The site on this HMA domain-containing protein asked an antibody to grip a chemically mixed surface. Cysteines and a histidine lay alongside charged groups and short stretches of glycine and alanine, which offer little side chain to hold. Covering such a surface means displacing water from polar groups, at a cost that packing and new hydrogen bonds must repay.

Target sequence: MDGHGNTHRTGARPMSTTVFAVDGMSCGHCEKTVSAGLAVLPGVTAVTADAKAGRVTVTGDVDEAGVRAAVDEAGFVLTGRV

Starting antibody Fv: VH: QVQLQESGPGLVKPSETLSLTCTVSGFKISRSGSHWVRQAPGKGLEWLGVIYGLDTTDYNTPFTSRLTISVDTSKNQFSLKLSSVTAADTAVYYCARFWEGALSHWGQGTLVTVSS VL: EIVLTQSPDFQSVTPKEKVTITCRASQSIDSDLHWYQQKPDQSPKLLIKHASTLDSGIPSRFSGSGSGTDFTLTINSLEAEDAATYYCQQLFNSQATFGQGTKLEIK

Structure prediction before any mutation:
């Protein structure tokens, strides 16, 4: 069960890490903007953005449609999974 | 349609805190970079800082001890507080949206004068 | 801190002339260089992003070039409405900076 910060456990599922390809990131402000937008999504526990690689790594139980919407709202384009 | 509008007092006394609010529409500030930029009369643009989403901030180094940028999602607003102001803080203050890698949308600006 | 130095500070120009403004970064910022136009008593307006990409609705007489440390804004055939101050900006690192500005006036 995975209840941190007094959120209730949702079972014994391992925390997953998913890498997304993201176009349009060119800068440190890009990295921090997209990371902040993804960090507020339900199920996300960690985010790392790498503008040079064009990748965003998300830890948690996430919905790809939700990730795409947050990336789009930050001004970038999710192109797929890596 | 994206819009940003600055509001707040136009006159602030020396040593007090300058406080401004940017009201936005057409995007969610929780998923955006929200910037403050100022321009003293007859001078160039000076970047002040940014809040990324809700709580992560970067401030221009000379302002780190005096500047706070914050968000109120219930009002779709972000705010600037600059403490211990002097006449050197007299400027037009702009809020701006970071989108597609640049400051793509700007408010109209509001003049704040620091004077006794 | 990444310092952006523009040249010239001021230029008096004639309509239909080609105008070139430069921006030099104190260290490489790849292509993370943006250009803004500001007319008197107005907010800055984004012209060019990422060194060379015109923002939507910007006239094609504007163009940008460069990478690394040396960048150029070009107005190919100047119009009277282009009288303004132009700023370069980087968002490459956490300490965003603007150039000091270049003011264009019409003769």
């Amino acid at each position: 069960m995975d209840g941190h910060g007094n959120t209730h456990r949702t079972g014994a599922r391992p925390m997953s890490t998913t890498v997304f390809a993201v176009d349009g990131m060119s800068c440190g402000h890009c990295e921090k903007t997209v990371s902040a937008g993804l960090a507020v999504l339900p199920g996300v526990t960690a985010v790392t953005a790498d503008a040079k690689a064009g990748r965003v790594t998300v830890t948690g139980d996430v919905d790809e449609a939700g990730v795409r919407a947050a990336v789009d709202e930050a001004g970038f384009v999710l192109t797929g999974r890596v | 349609q994206v819009q940003l509008q600055e509001s707040g007092p136009g006159l602030v006394k020396p040593s007090e805190t300058l406080s401004l609010t940017c009201t936005v529409s057409g995007f969610k500030i929780s998923r955006s970079g929200s910037h403050w930029v100022r321009q003293a009369p007859g001078k160039g643009l000076e970047w002040l800082g940014v809040i990324y989403g809700l709580d992560t901030t970067d401030y221009n180094t000379p302002f780190t001890s005096r500047l706070t940028i914050s968000v109120d999602t219930s009002k779709n607003q972000f705010s600037l507080k600059l403490s211990s102001v002097t006449a050197a803080d007299t400027a037009v203050y702009y809020c701006a949206r970071f989108w597609e890698g640049a400051l793509s949308h700007w408010g109209q600006g509001t003049l704040v004068t620091v004077s006794s | 801190e990444i310092v952006l130095t523009q040249s010239p500070d001021f230029q008096s120009v004639t309509p239909k002339e080609k105008v070139t403004i430069t921006c030099r970064a104190s260290q490489s910022i790849d292509s993370d260089l943006h250009w803004y136009q500001q007319k008197p008593d107005q907010s800055p307006k984004l012209l060019i992003k990422h060194a060379s990409t015109l923002d939507s609705g910007i006239p094609s007489r504007f163009s940008g070039s460069g990478s690394g440390t040396d960048f150029t804004l070009t107005i190919n055939s100047l119009e009277a409405e282009d009288a303004a101050t132009y700023y370069c900006q980087q968002l490459f690192n956490s300490q965003a900076t603007f150039g000091q500005g270049t003011k264009l006036e019409i003769k």

All structures and binding effects described here were predicted by a model, and none is an experimental finding. Residues are numbered sequentially along each chain, not by an antibody scheme. Each mutant was made from, and compared with, the working design, meaning the best design up to that point.

## Mutant 1

Heavy-chain Tyr52Ala + light-chain Leu91Asn was predicted to bind far more weakly than the starting design. In CDR-H2, Tyr52 had hydrogen-bonded to target His29 and lain against target His29, Lys32 and Thr33, while Leu91 in CDR-L3 also rested on that histidine. The mutant could not be placed reliably on the target. Both swaps probably removed nonpolar cover from the histidine, but their effects could not be separated.

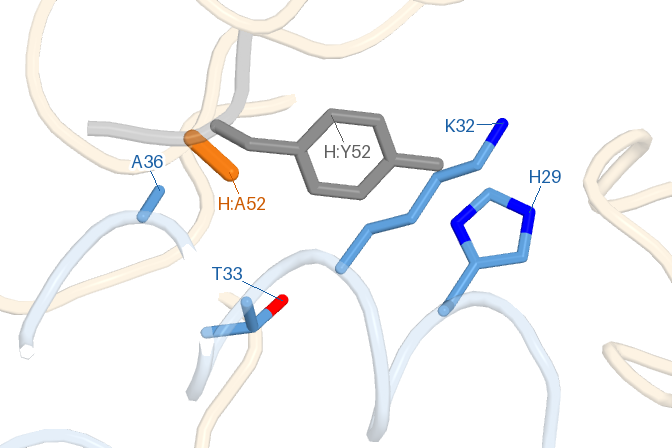
Heavy-chain Tyr52Ala laid onto the earlier design's pose, with the old side chain gray, the new one orange and target His29, Lys32, Thr33 and Ala36 blue. The close-ups each come from a single predicted structure, whose polar contacts are dashed; the text goes by what most predictions agree on, which may be fewer bonds.

## Mutant 2

Predicted binding was far weaker with heavy-chain Phe98His + light-chain Leu91Val. The CDR-H3 phenylalanine had packed against target Cys27, His29, Cys30 and Thr33. A smaller, polar ring may suit this sulfur-rich patch poorly, although the model gave no dependable pose and the light-chain swap could also have contributed.

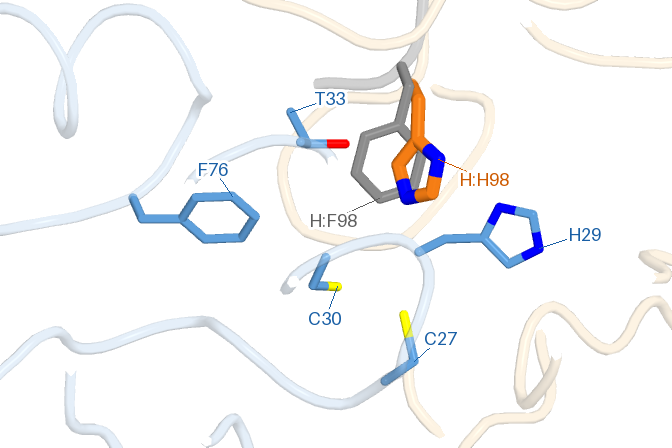
Heavy-chain Phe98His beside target Cys27, His29, Cys30, Thr33 and Phe76.

## Mutant 3

Heavy-chain Ser32Gln + Tyr52Gln was predicted to destabilize the complex severely. Ser32 in CDR-H1 had only grazed target Thr33, whereas Tyr52 had spread across the helix bearing that residue. Glutamine can form hydrogen bonds but lacks a broad aromatic face. With the mutant's placement uncertain, lost ring packing and crowding at heavy-chain position 32 both remained possible causes.

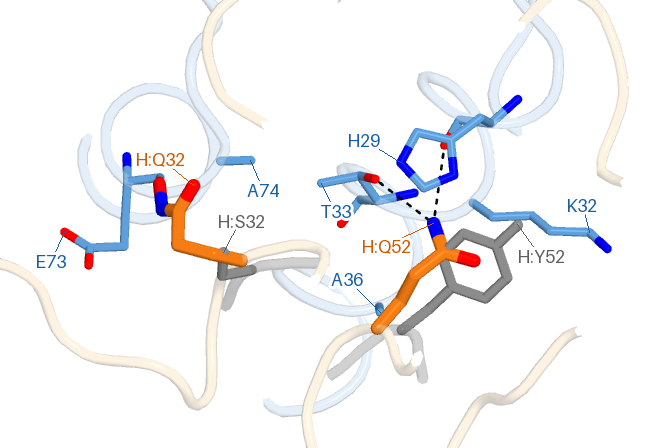
Heavy-chain Ser32Gln + Tyr52Gln with target His29, Lys32, Thr33, Ala36, Glu73 and Ala74.

## Mutant 4

Light-chain Leu91Val alone was expected to give a weaker binder. Valine still met target His29 and also reached target Cys27, but heavy-chain Phe98 lost its contact with that cysteine. The shorter, β-branched side chain may have altered how the chains fitted around the histidine, though this exchange of contacts did not clearly explain the decline.

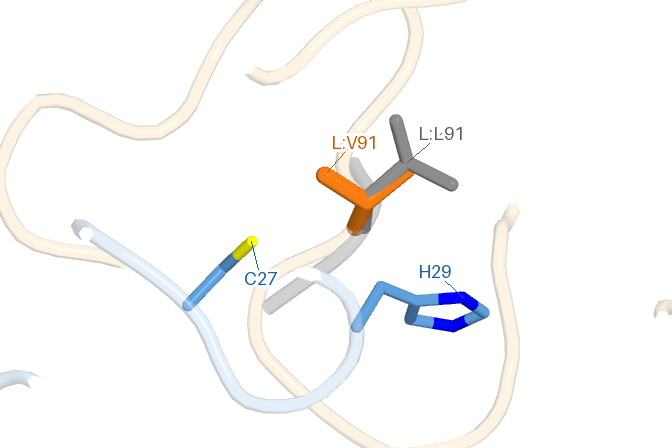
Light-chain Leu91Val next to target Cys27 and His29.

## Mutant 5

The light-chain Gln95Gly mutant was predicted to bind more weakly. The CDR-L3 glutamine had made only marginal contact with target His29, and glycine formed a backbone hydrogen bond to it. However, heavy-chain framework Trp47 no longer packed against that histidine, and light-chain Asp32 lost its hydrogen bond to target Ser26. Glycine's flexibility may have loosened the loop at a cost greater than the new bond repaid.

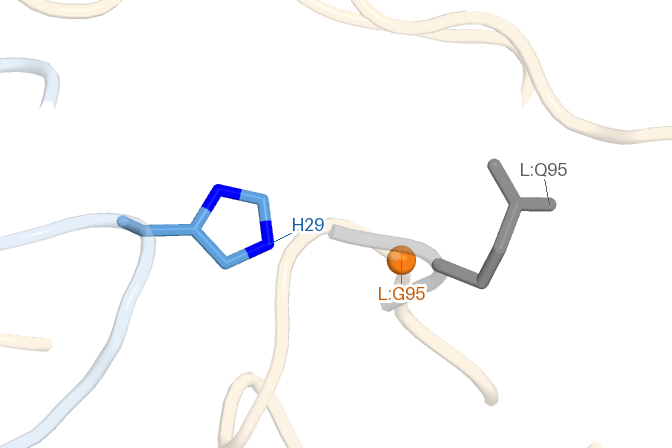
Light-chain Gln95Gly near target His29.

## Mutant 6

Light-chain Phe92Thr left predicted binding essentially unchanged. The main chain of Phe92 had hydrogen-bonded to that of target Gly28, whereas threonine merely brushed target His29. Bonds from light-chain His50 to target Ser26 and from light-chain Asn93 to target His29 disappeared, as did heavy-chain Phe98's contact with target Cys27. New hydrogen bonds from light-chain Ser94 to target Lys32 and from the light-chain Gln95 backbone to target His29 apparently compensated. The swap was not kept.

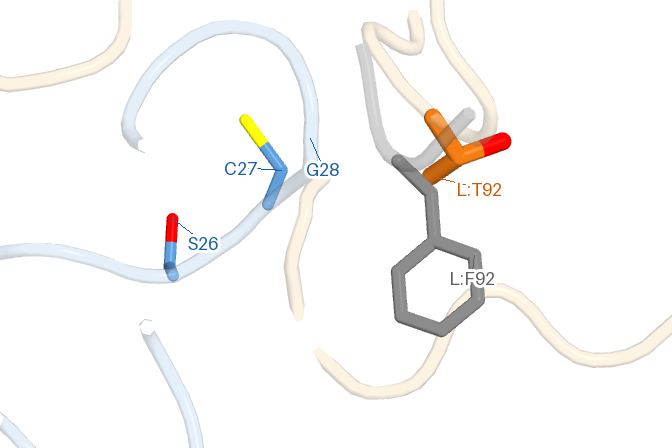
Light-chain Phe92Thr with target Ser26, Cys27 and Gly28.

## Mutant 7

With heavy-chain Phe98Leu, predicted binding was far weaker. Leucine retained packing against target His29 and Thr33 but no longer reached target Cys27 or Cys30. New contacts from heavy-chain Lys28 and Arg97 to target Glu73 did not make up the difference. Because this swap stood alone, it suggested that hydrophobicity was insufficient here and that the reach and flat shape of the phenyl ring mattered.

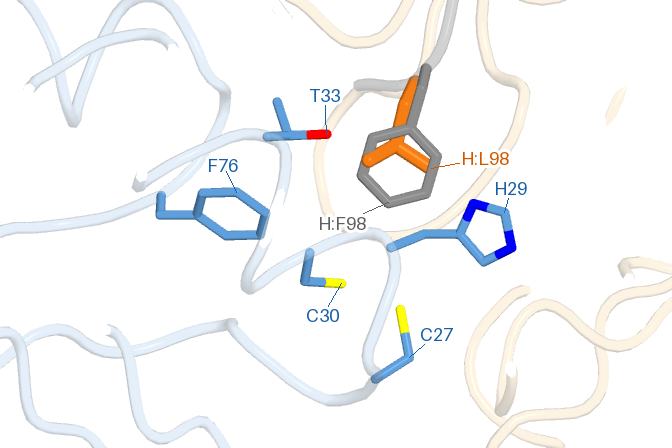
Heavy-chain Phe98Leu among target Cys27, His29, Cys30, Thr33 and Phe76.

## Mutant 8

Heavy-chain Gly101Glu was predicted to destabilize the complex. This CDR-H3 glycine had sat at the edge of contact with target Cys30 and Phe76. Glutamate hydrogen-bonded to target Ser26, but light-chain Asp32 and His50 lost their bonds to that serine, and heavy-chain Trp47 lost its packing against target His29. The new carboxylate seemed to displace existing partners rather than add to them.

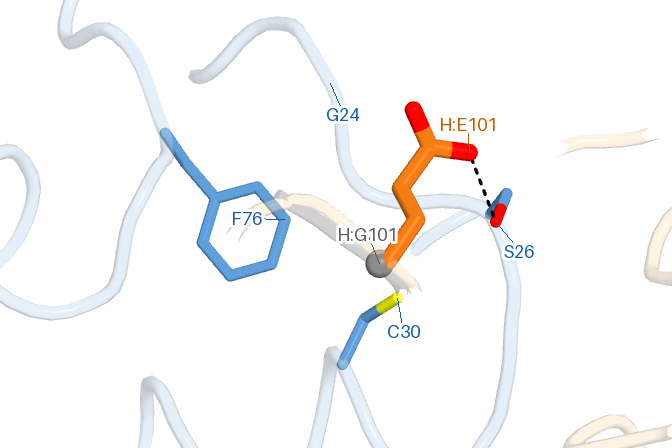
Heavy-chain Gly101Glu with target Gly24, Ser26, Cys30 and Phe76.

## Mutant 9

Heavy-chain Phe98Ile + light-chain Leu91Tyr was expected to be a much weaker binder. Both original residues had packed against target His29, and no trustworthy arrangement emerged for their replacements. The result was consistent with the cost of removing the phenyl ring in mutant 7, although the bulky tyrosine may also have crowded the histidine.

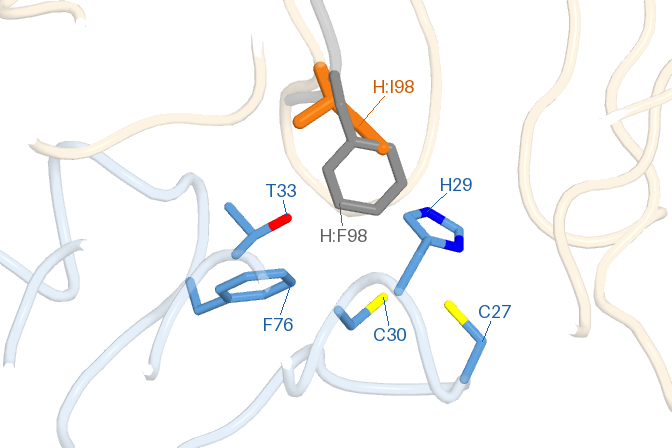
Heavy-chain Phe98Ile beside target Cys27, His29, Cys30, Thr33 and Phe76.

## Mutant 10

For heavy-chain Gly101Tyr + light-chain Asp30Asn, predicted binding was weaker. Tyrosine packed against target Gly24 and Phe76 and hydrogen-bonded to the Gly24 backbone, while the CDR-L1 swap removed a faint contact with target Lys52. Heavy-chain Tyr52 lost its packing against target Thr33, and light-chain Asp32 traded its bond to target Ser26 for contact with target Cys27. As in mutant 8, a large side chain at heavy-chain position 101 may have disturbed other contacts, though here its effect was not isolated.

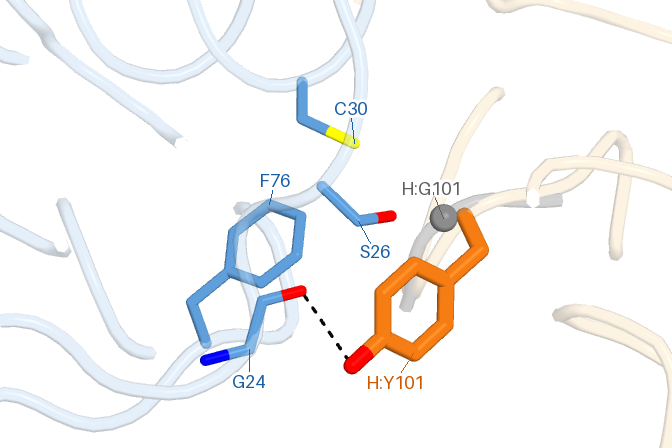
Heavy-chain Gly101Tyr near target Gly24, Ser26, Cys30 and Phe76.

## Mutant 11

Heavy-chain Tyr52Asn + light-chain Ser94Asn was predicted to bind far more weakly. The serine had only skimmed target His29 and Lys32, against which the tyrosine had packed. The mutant's binding geometry was unresolved, but exchanging the ring for a short amide seemed the likelier cause.

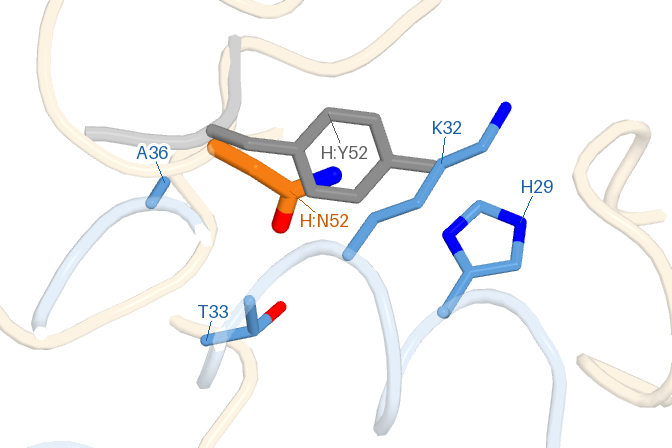
Heavy-chain Tyr52Asn laid onto the earlier design's pose, with target His29, Lys32, Thr33 and Ala36.

## Mutant 12

Combining heavy-chain Tyr52Glu + light-chain Asp30Glu was predicted to destabilize the complex greatly. The light-chain swap conserved the charge of a peripheral residue near target Lys52. The heavy-chain glutamate could in principle have paired with target Lys32, but no reliable pose supported this, and charge was probably a poor substitute for ring packing. The starting sequence remained the working design.

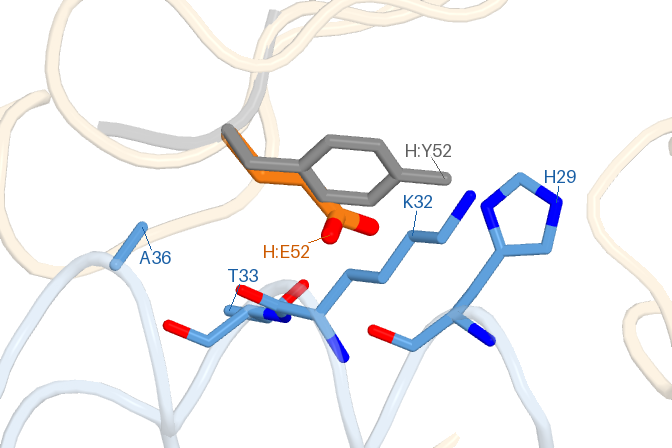
Heavy-chain Tyr52Glu superimposed on the earlier design's pose, with target His29, Lys32, Thr33 and Ala36.

## Mutant 13

Heavy-chain Lys28Ile + Arg31Leu was predicted to bind more tightly. In CDR-H1, leucine kept arginine's packing against target Gly37, Ala70 and Glu73 while giving up the salt bridge to Glu73. Isoleucine packed against that glutamate, which lysine had scarcely reached, and hydrogen-bonded to it through its own backbone. Heavy-chain Arg97 and Trp99 gained hydrogen bonds to the target Glu73 backbone, although light-chain Asp32 lost its bond to target Ser26.

Exposed salt bridges often contribute little because water solvates both partners well, so compact nonpolar side chains may have seated the loop better. Neither swap could be credited alone, and both entered the working design.

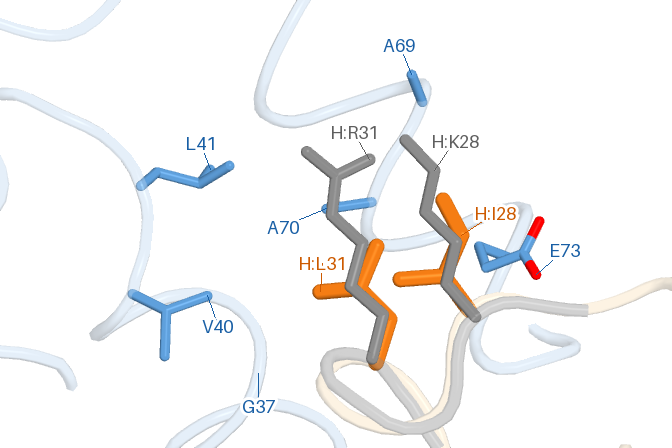
Heavy-chain Lys28Ile + Arg31Leu with target Gly37, Val40, Leu41, Ala69, Ala70 and Glu73.

## Mutant 14

Predicted binding stayed about level with heavy-chain Tyr52Phe + Trp99Tyr. Phe52 lost the hydrogen bond to target His29 but kept the packing against target His29, Lys32 and Thr33. Tyr99 still covered target Ala74 and Gly75, and packed against target Glu73 instead of bonding to its backbone. The salt bridge from heavy-chain Asp58 to target Lys32 vanished, while light-chain Ser94 came to rest on that lysine. Heavy-chain Phe98 reached target Phe76, and heavy-chain Glu100 formed a main-chain bond with target Ala74.

Set against the earlier swaps at heavy-chain position 52, this suggested that the ring mattered more than its hydroxyl, though compensation was possible. Neither swap was retained.

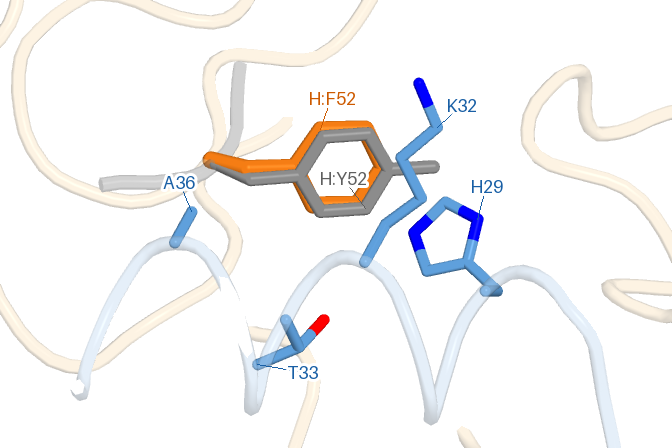
Heavy-chain Tyr52Phe beside target His29, Lys32, Thr33 and Ala36.

## Mutant 15

Heavy-chain Glu100Ser was predicted to stabilize the complex. The CDR-H3 glutamate had simply rested against target Gly75. Serine kept that contact, hydrogen-bonded to the Gly75 backbone and paired its own main chain with that of target Ala74. Light-chain Asp30 also gained a salt bridge to target Lys52. A small hydroxyl side chain probably suited this exposed backbone because it can donate a hydrogen bond, which a carboxylate cannot. The swap was carried forward.

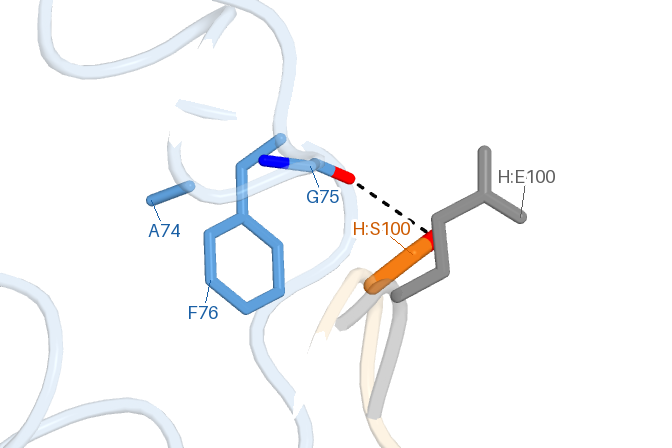
Heavy-chain Glu100Ser next to target Ala74, Gly75 and Phe76.

## Mutant 16

Heavy-chain Ile29Pro + Trp99Phe was expected to be a stronger binder. Phenylalanine gave up tryptophan's hydrogen bond to the target Glu73 backbone but lay across target Glu73, Ala74 and Gly75, and heavy-chain Ser32 now bonded to that backbone. Heavy-chain Trp47 and Phe98 gained packing against target His29 and Phe76, respectively, while the salt bridge from light-chain Asp30 to target Lys52 was lost.

Neither residue at heavy-chain position 29 made lasting contact with the target, so any contribution from proline was presumably indirect, perhaps through stiffening CDR-H1. The swaps were not tested separately, and both were kept.

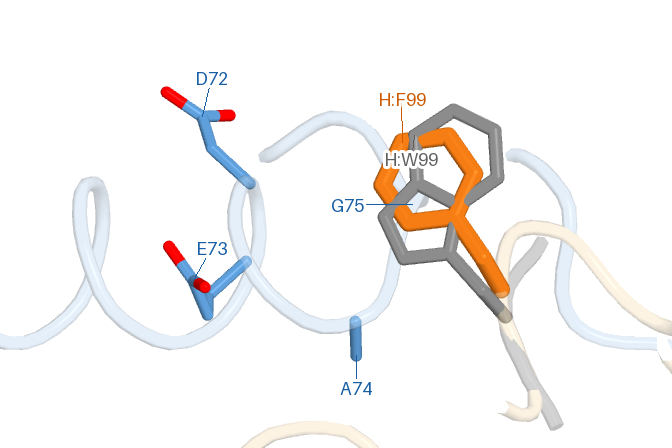
Heavy-chain Trp99Phe with target Asp72, Glu73, Ala74 and Gly75.

## The resulting design

Mutant 16 was the best design overall, carrying heavy-chain Lys28Ile + Ile29Pro + Arg31Leu + Trp99Phe + Glu100Ser and an unchanged light chain. It was predicted to bind far more tightly than the starting design, and its interface was modelled with confidence.

Final sequence: VH: QVQLQESGPGLVKPSETLSLTCTVSGFIPSLSGSHWVRQAPGKGLEWLGVIYGLDTTDYNTPFTSRLTISVDTSKNQFSLKLSSVTAADTAVYYCARFFSGALSHWGQGTLVTVSS VL: EIVLTQSPDFQSVTPKEKVTITCRASQSIDSDLHWYQQKPDQSPKLLIKHASTLDSGIPSRFSGSGSGTDFTLTINSLEAEDAATYYCQQLFNSQATFGQGTKLEIK

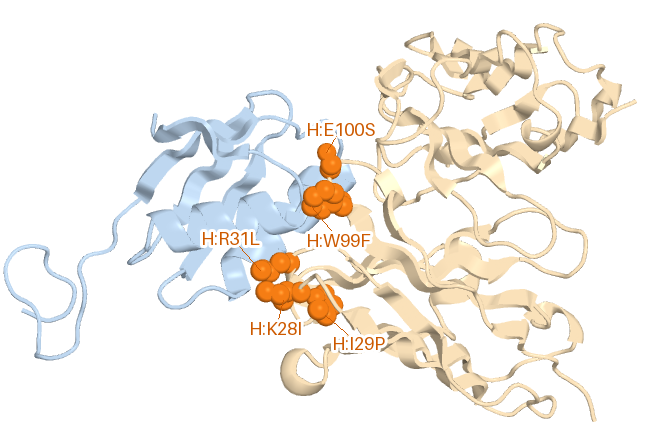
The whole final complex, with the target pale blue, the binder pale orange and side chains that differ from the start as orange spheres.

## What the target asked of a binder

Around target His29, Cys30 and Thr33, the predictions favored aromatic packing from heavy-chain Phe98 and a ring at heavy-chain position 52, supported by light-chain Leu91. Heavy-chain Trp47 and the CDR-L3 backbone completed this patch, with heavy-chain Asp58 pairing with target Lys32 nearby.

Along target Ala70 to Gly75, they favored close packing and backbone hydrogen bonds over long charged side chains. On the heavy chain, this meant Ile28 together with Leu31, Phe99 together with Pro29, and a small donor, serine, at position 100. Heavy-chain Arg97 supplied the salt bridge to target Glu73.

The predictions disfavored aliphatic or polar replacements at heavy-chain position 98 and nonaromatic ones at position 52, although most were tested alongside another swap. They also disfavored large side chains in place of heavy-chain Gly101, valine at light-chain position 91 and glycine at light-chain position 95. A new contact was no guarantee of stronger predicted binding when it came at the expense of existing ones.